A helical minibinder against an HMA domain-containing protein

A methionine sits between two cysteines where a loop runs into a helix on the target, an HMA domain-containing protein from Alteromonadaceae. The starting design, a 71-residue helical minibinder, is placed over this spot. Every structure and binding effect here is computed, and none is measured.

Target sequence: MMKITTDFVRYLNIFIFAVLLGTSFNAAQAEESVSTDVRTATLAVENMTCAMCPITVKKSLTNLEGVIDADVNFDHKTAKVVYHENSVSIEQLTKATTNVGYPSVVSK

Starting binder sequence: SHMRERRKRIIRRILRLMIAIRRNPEAMKEVARIAKRLHEEYPEEFEEVFDEIYKEEPDAAEEVFLKILDA

Modelled complex:
Amino acid sequence: MMKITTDFVRYLNIFIFAVLLGTSFNAAQAEESVSTDVRTATLAVENMTCAMCPITVKKSLTNLEGVIDADVNFDHKTAKVVYHENSVSIEQLTKATTNVGYPSVVSK
Amino acid sequence: SHMRERRKRIIRRILRLMIAIRRNPEAMKEVARIAKRLHEEYPEEFEEVFDEIYKEEPDAAEEVFLKILDA
């Protein structure tokens, strides 16, 4: 009886230690999950009629903190924006392009 | 008009100067402010000249326009 109780406590401590190691492993994967706040939005951009237009639009978006990248397509009149949704909102994206003379709306 | 063509010549000289000096940030700083003012005052003439230069040297033209936007 005493011998079984001692083994049970030892086994339980090993199990608890293994669970704690597993939680550390999950915390490492949670750090990878931080990048899951990355979103892509496509904006339909008005007034895009010139060679300067895509440059101005791209700059207005990449100046925002939380925007990772902006790909402006002149032929389609779109801006594809990769951003941290916890740092910048869609309303801030469309406001940024609007403030430099290129009104936009989210298209997806 | 004659005045429109004079403005375009000035804009063209400024933009080509910026391309020539684009690797010198101190020289660029003052010229970029001048170019920004020309862009704000004469947007149509500036656009026409920029389109001409962009066809010839698209990467250099984009680089200097980014400097103008930051000026």

The site comprises target C50 and A51 in the loop and target M52, I55, T56 and K59 in the helix. The binder meets it with its third helix (F46, E47, F50, D51, Y54) and its fourth (E62, F65, L66, L69, D70), with binder D70 forming a salt bridge to target K59. All substitutions are in the binder, each variant made from the best design so far.

The thing to know about E47F is that it weakens the predicted interaction with the target. Binder E47 rests against target C50 and M52, whereas with phenylalanine the model cannot place the binder reliably. A rigid ring may be too bulky beside the loop. The starting design stays.

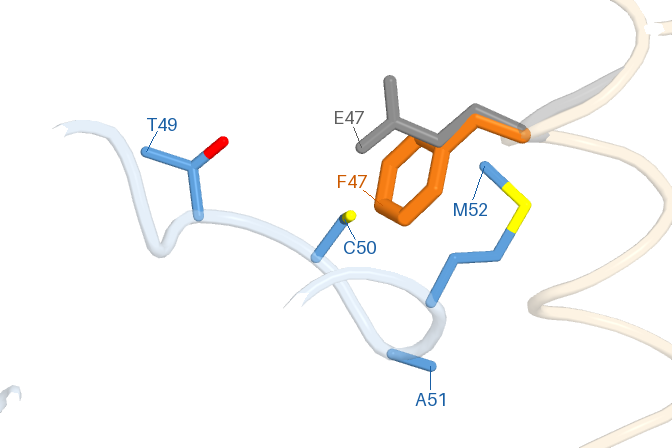
E47F laid onto the earlier design's pose near target C50, A51 and M52, with the old side chain gray, the new one orange and target residues blue. Here and below, any dashes link polar atoms that lie close in one sampled model; a bond that most other predictions lack is treated as absent in the text.

Predicted affinity for the E47S variant goes up. Serine only grazes target C50 and M52, which glutamate lay against, so extra contact is not the explanation. Together with E47F, this suggests that a small side chain fits the loop better, and shedding a charge beside these nonpolar residues may also help. E47S is carried forward.

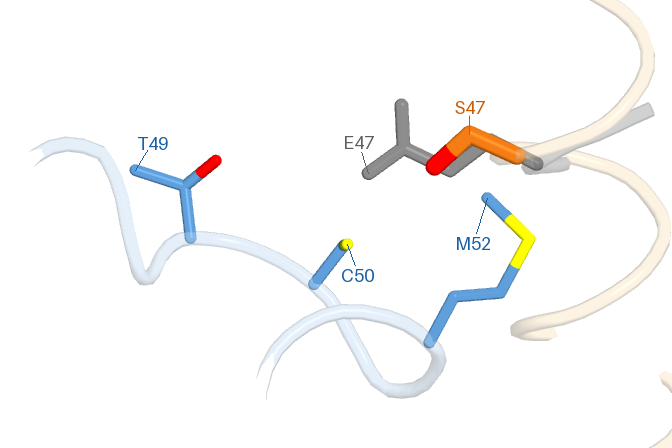
E47S beside target T49, C50 and M52.

The model estimates that D51R+F65W boosts binding. In the binder's fourth helix, tryptophan keeps phenylalanine's contacts with target M52 and I55 and adds a hydrogen bond to target T56, something its ring NH allows. Binder R51 only brushes target A51, losing aspartate's hydrogen bond to that backbone, but binder S47 now supplies one and settles against target M52.

Elsewhere, binder L66 gains contact with target K59 while binder L69 loses it, and binder H39 and Y54 ease away from target M52 and A51, respectively. The new hydrogen bonds are a plausible source of the gain, though neither substitution can be credited alone. Both are kept.

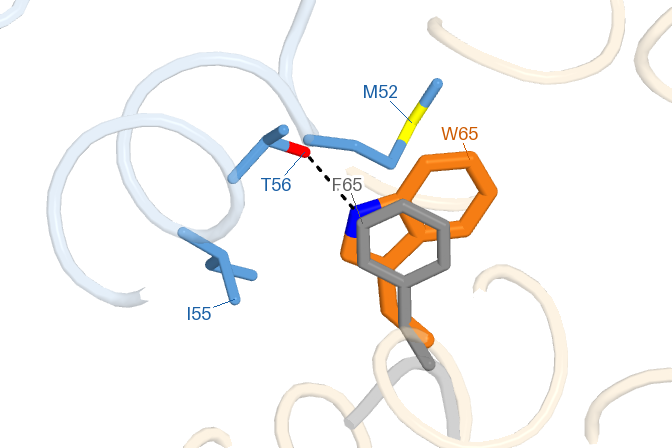
F65W beside target M52, I55 and T56.

Against the target, I21V+L66I makes for a worse predicted binder. Position 21, in the binder's first helix, has no lasting target contact with either side chain. Binder L66 touches both target I55 and K59, while isoleucine reaches only K59. That lost hydrophobic contact is the likelier cause, and the pair is dropped.

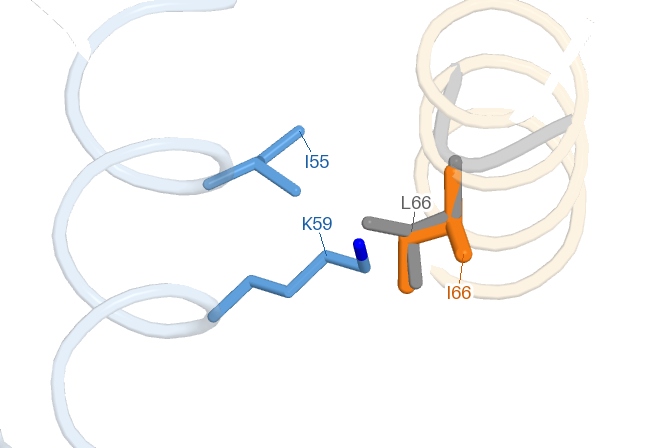
L66I beside target I55 and K59.

F50K+E62L greatly weakens modelled binding. Binder F50 covers target A51, M52 and I55, and binder E62 leans on target I55; the variant has no dependable bound arrangement. Putting a charge on that nonpolar patch is probably costly, although the two effects are not separated. Neither substitution is kept.

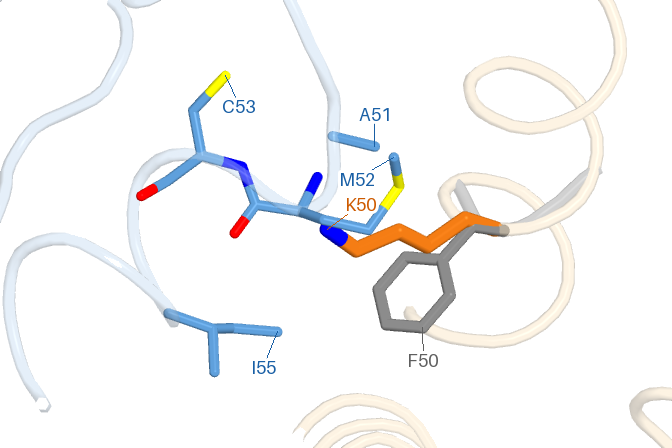
F50K laid onto the earlier design's pose near target A51, M52, C53 and I55.

With L66I alone on the binder, predicted binding is down against the best design so far. Again the side chain keeps target K59 and loses target I55, so I21V is not needed for a decline. Isoleucine branches closer to the backbone than leucine and seems unable to span both residues. Leucine stays.

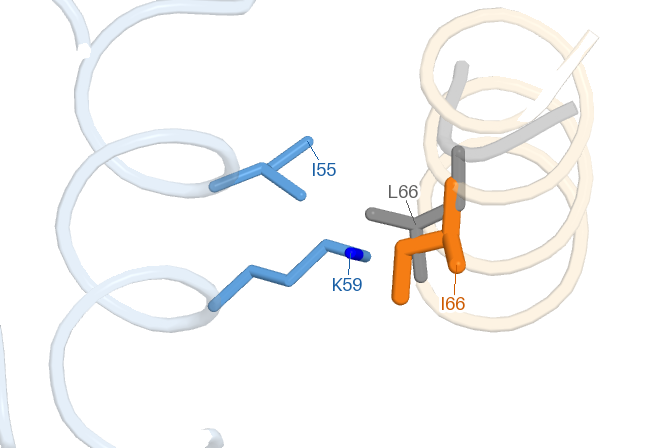
L66I with target I55 and K59.

The thing to know about F50M is that it sharply weakens the predicted interaction. Phenylalanine's contacts with target A51, M52 and I55 give way to an uncertain placement of the whole binder. Methionine is also hydrophobic, so the result suggests that this patch needs the breadth and rigidity of a ring. F50 stays.

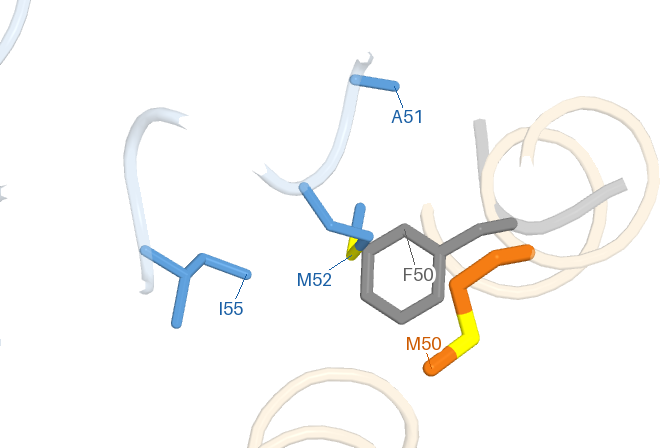
F50M beside target A51, M52 and I55.

Predicted affinity for the R51Q+Y54I+E62I+L66R variant goes far down. Beforehand, binder R51 skims target A51, binder Y54, E62 and L66 all touch target I55, and L66 also meets target K59. Afterward, no convincing complex emerges. Reshaping three neighbors of I55 while bringing an arginine close to a lysine could explain this, but no one substitution can be blamed. The set is discarded.

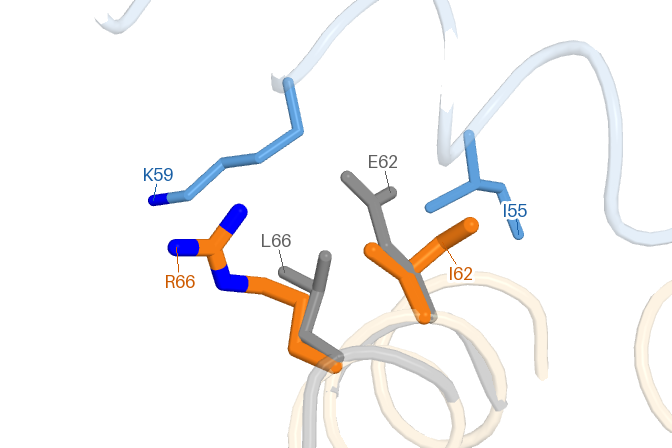
E62I and L66R laid onto the earlier design's pose near target I55 and K59.

The model estimates that F46M+E62N greatly diminishes binding. Binder F46 lies against target M52 and binder E62 against target I55, and the variant leaves the docking unresolved. Losing a ring beside the methionine may matter, as may shortening the side chain that reaches I55. Both are left behind.

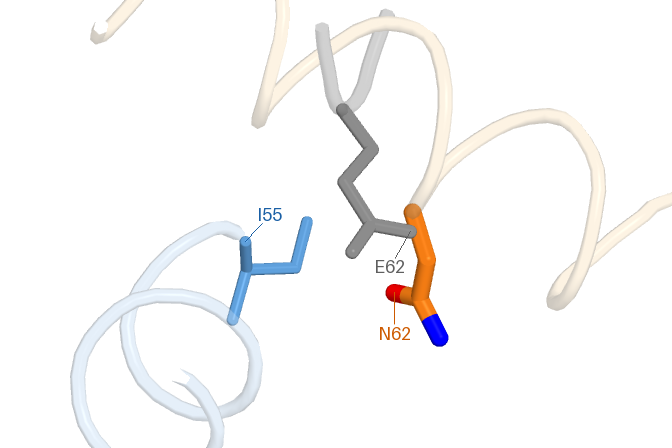
E62N beside target I55.

Against the target, F50M+Y54F+L66S+L69F makes for a much worse predicted binder. The original side chains touch target A51, M52 and I55 (binder F50), I55 (binder Y54), I55 and K59 (binder L66), and T56 (binder L69). The variant has no trustworthy pose. F50M already causes a large decline alone, so little can be learned about the other three, and none is kept.

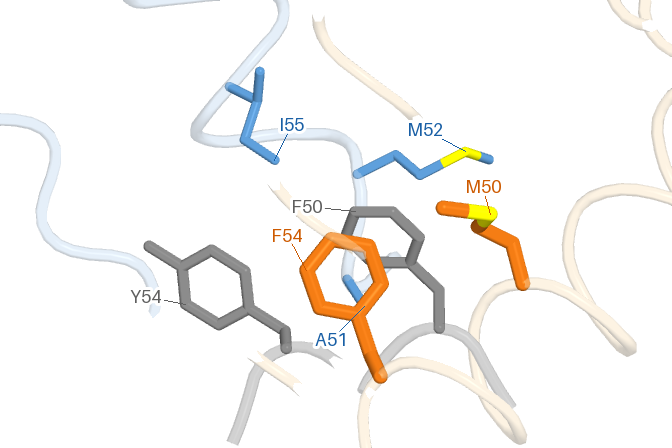
F50M and Y54F beside target A51, M52 and I55.

H39I severely weakens modelled binding. The histidine, in the binder's second helix, makes only glancing contact with target M52, yet with isoleucine the binder finds no reliable position. So faint a contact does not explain so large an effect; histidine may help hold the binder's helices in place. H39 stays.

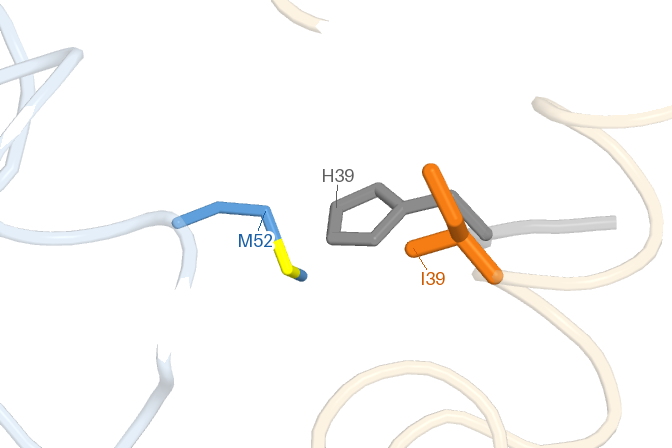
H39I near target M52.

With Y54L+A60K+V64A+L66I on the binder, predicted binding is up against the best design so far. Binder Y54 rests on target I55, whereas leucine just grazes target A51. Binder I66 again keeps target K59 and gives up I55, and binder positions 60 and 64 have no persistent target contact before or after.

These contacts do not account for the gain. Since L66I alone is unfavorable, the other substitutions apparently offset it or change its surroundings, perhaps through the packing of the binder's own helices. All four are carried forward.

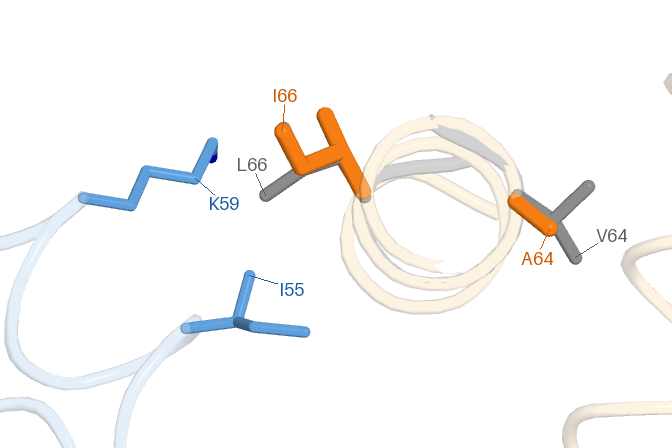
L66I and V64A with target I55 and K59.

The thing to know about L54Y+K60A+W65F+I66L is that it greatly weakens the predicted interaction. Binder W65 covers target M52 and I55 and hydrogen-bonds to T56, binder I66 meets target K59, binder L54 brushes target A51, and binder K60 has no regular contact. The variant cannot be docked with confidence. Three substitutions restore residues of the previous best design, which casts suspicion on W65F, as phenylalanine cannot make that hydrogen bond. Binder A64 also differs from that design, however, so the case is not settled. The set is dropped.

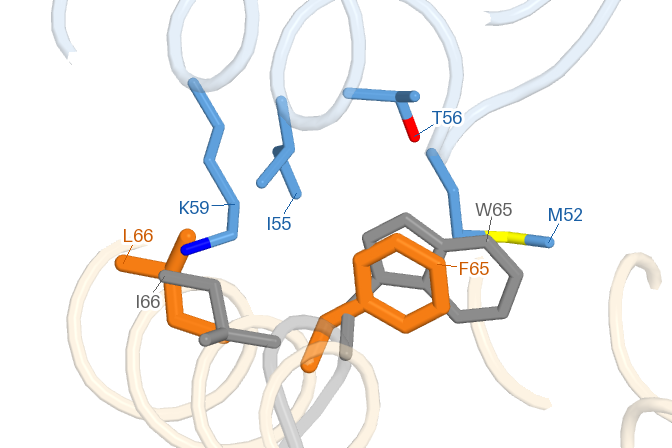
W65F and I66L beside target M52, I55, T56 and K59.

Predicted affinity for the R9Q+H39K variant falls steeply. Binder R9, in the first helix, makes no sustained target contact, and binder H39 only skims target M52, yet the variant's placement is uncertain. The contacts explain little. As with H39I, a structural role for histidine is possible, though R9Q may contribute. Neither is kept.

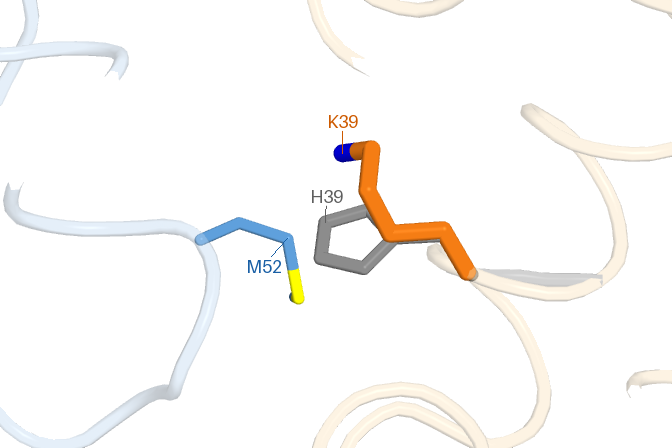
H39K laid onto the earlier design's pose near target M52.

The model estimates that F46V+S47A+L54F+L69F greatly diminishes binding. Binder F46 and S47 lie against target M52, with S47 also touching C50 and hydrogen-bonding to the A51 backbone. Binder L54 grazes target A51, and binder L69 rests on target T56. No credible complex remains. Losing a ring and a hydroxyl could loosen the hold on the loop, or the new phenylalanines could crowd the site. All four are discarded.

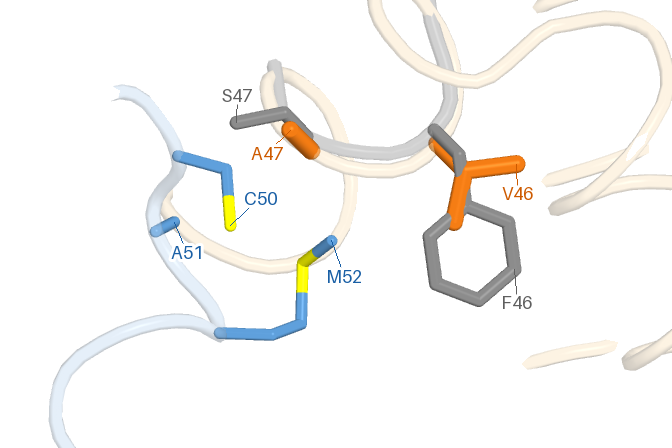
S47A and F46V laid onto the earlier design's pose near target C50, A51 and M52.

Against the target, F46K makes for a far worse predicted binder. Phenylalanine sits against target M52, while lysine leaves the binder without a well-defined pose. A flexible, charged side chain is probably a poor partner for methionine, whose sulfur pairs well with aromatic rings. This fits the variants containing F46M and F46V, and F46 stays.

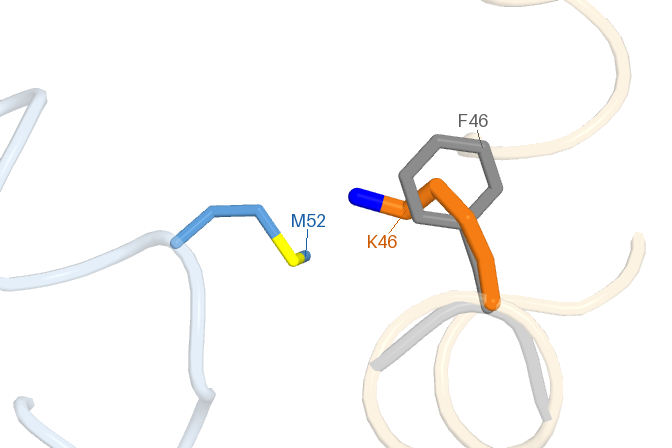
F46K laid onto the earlier design's pose near target M52.

The best design overall carries E47S+D51R+Y54L+A60K+V64A+F65W+L66I. Its predicted binding is far better than that of the starting design, and its interface is modelled with confidence.

Final binder sequence: SHMRERRKRIIRRILRLMIAIRRNPEAMKEVARIAKRLHEEYPEEFSEVFREILKEEPDKAEEAWIKILDA

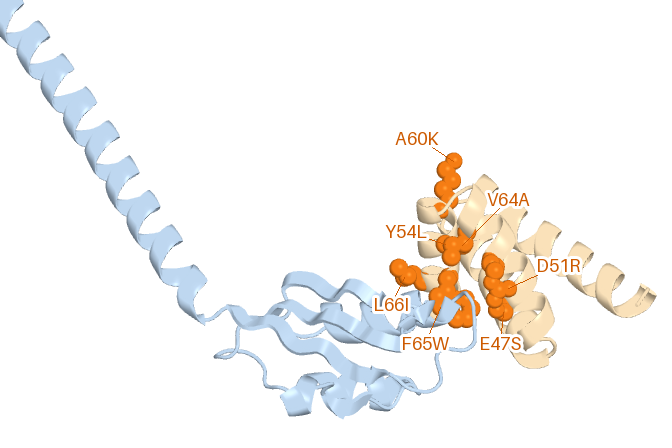
The whole final complex, with the target pale blue, the binder pale orange and side chains that differ from the start as orange spheres.

The predictions favor surrounding target M52 with aromatic side chains: binder F46, F50 and W65. The last two also cover target I55, and tryptophan adds a hydrogen bond to target T56, though its benefit is seen only in combination. Beside the loop they favor a small polar residue at binder position 47, where serine can bond to the backbone of target A51. Around this core, binder R51 rests on target A51, E62 on target I55, L69 on target T56 and I66 on target K59, while binder D70 keeps its salt bridge to K59 without ever being varied.

The predictions argue against a bulky ring at binder position 47, against lysine at 46 or methionine at 50, and against replacing binder H39 despite its slight contact. Every variant that changes binder E62 also fares badly, although always alongside other substitutions. At binder position 66 the preference depends on context: isoleucine is disfavored alone and appears in a better design only with Y54L, A60K and V64A.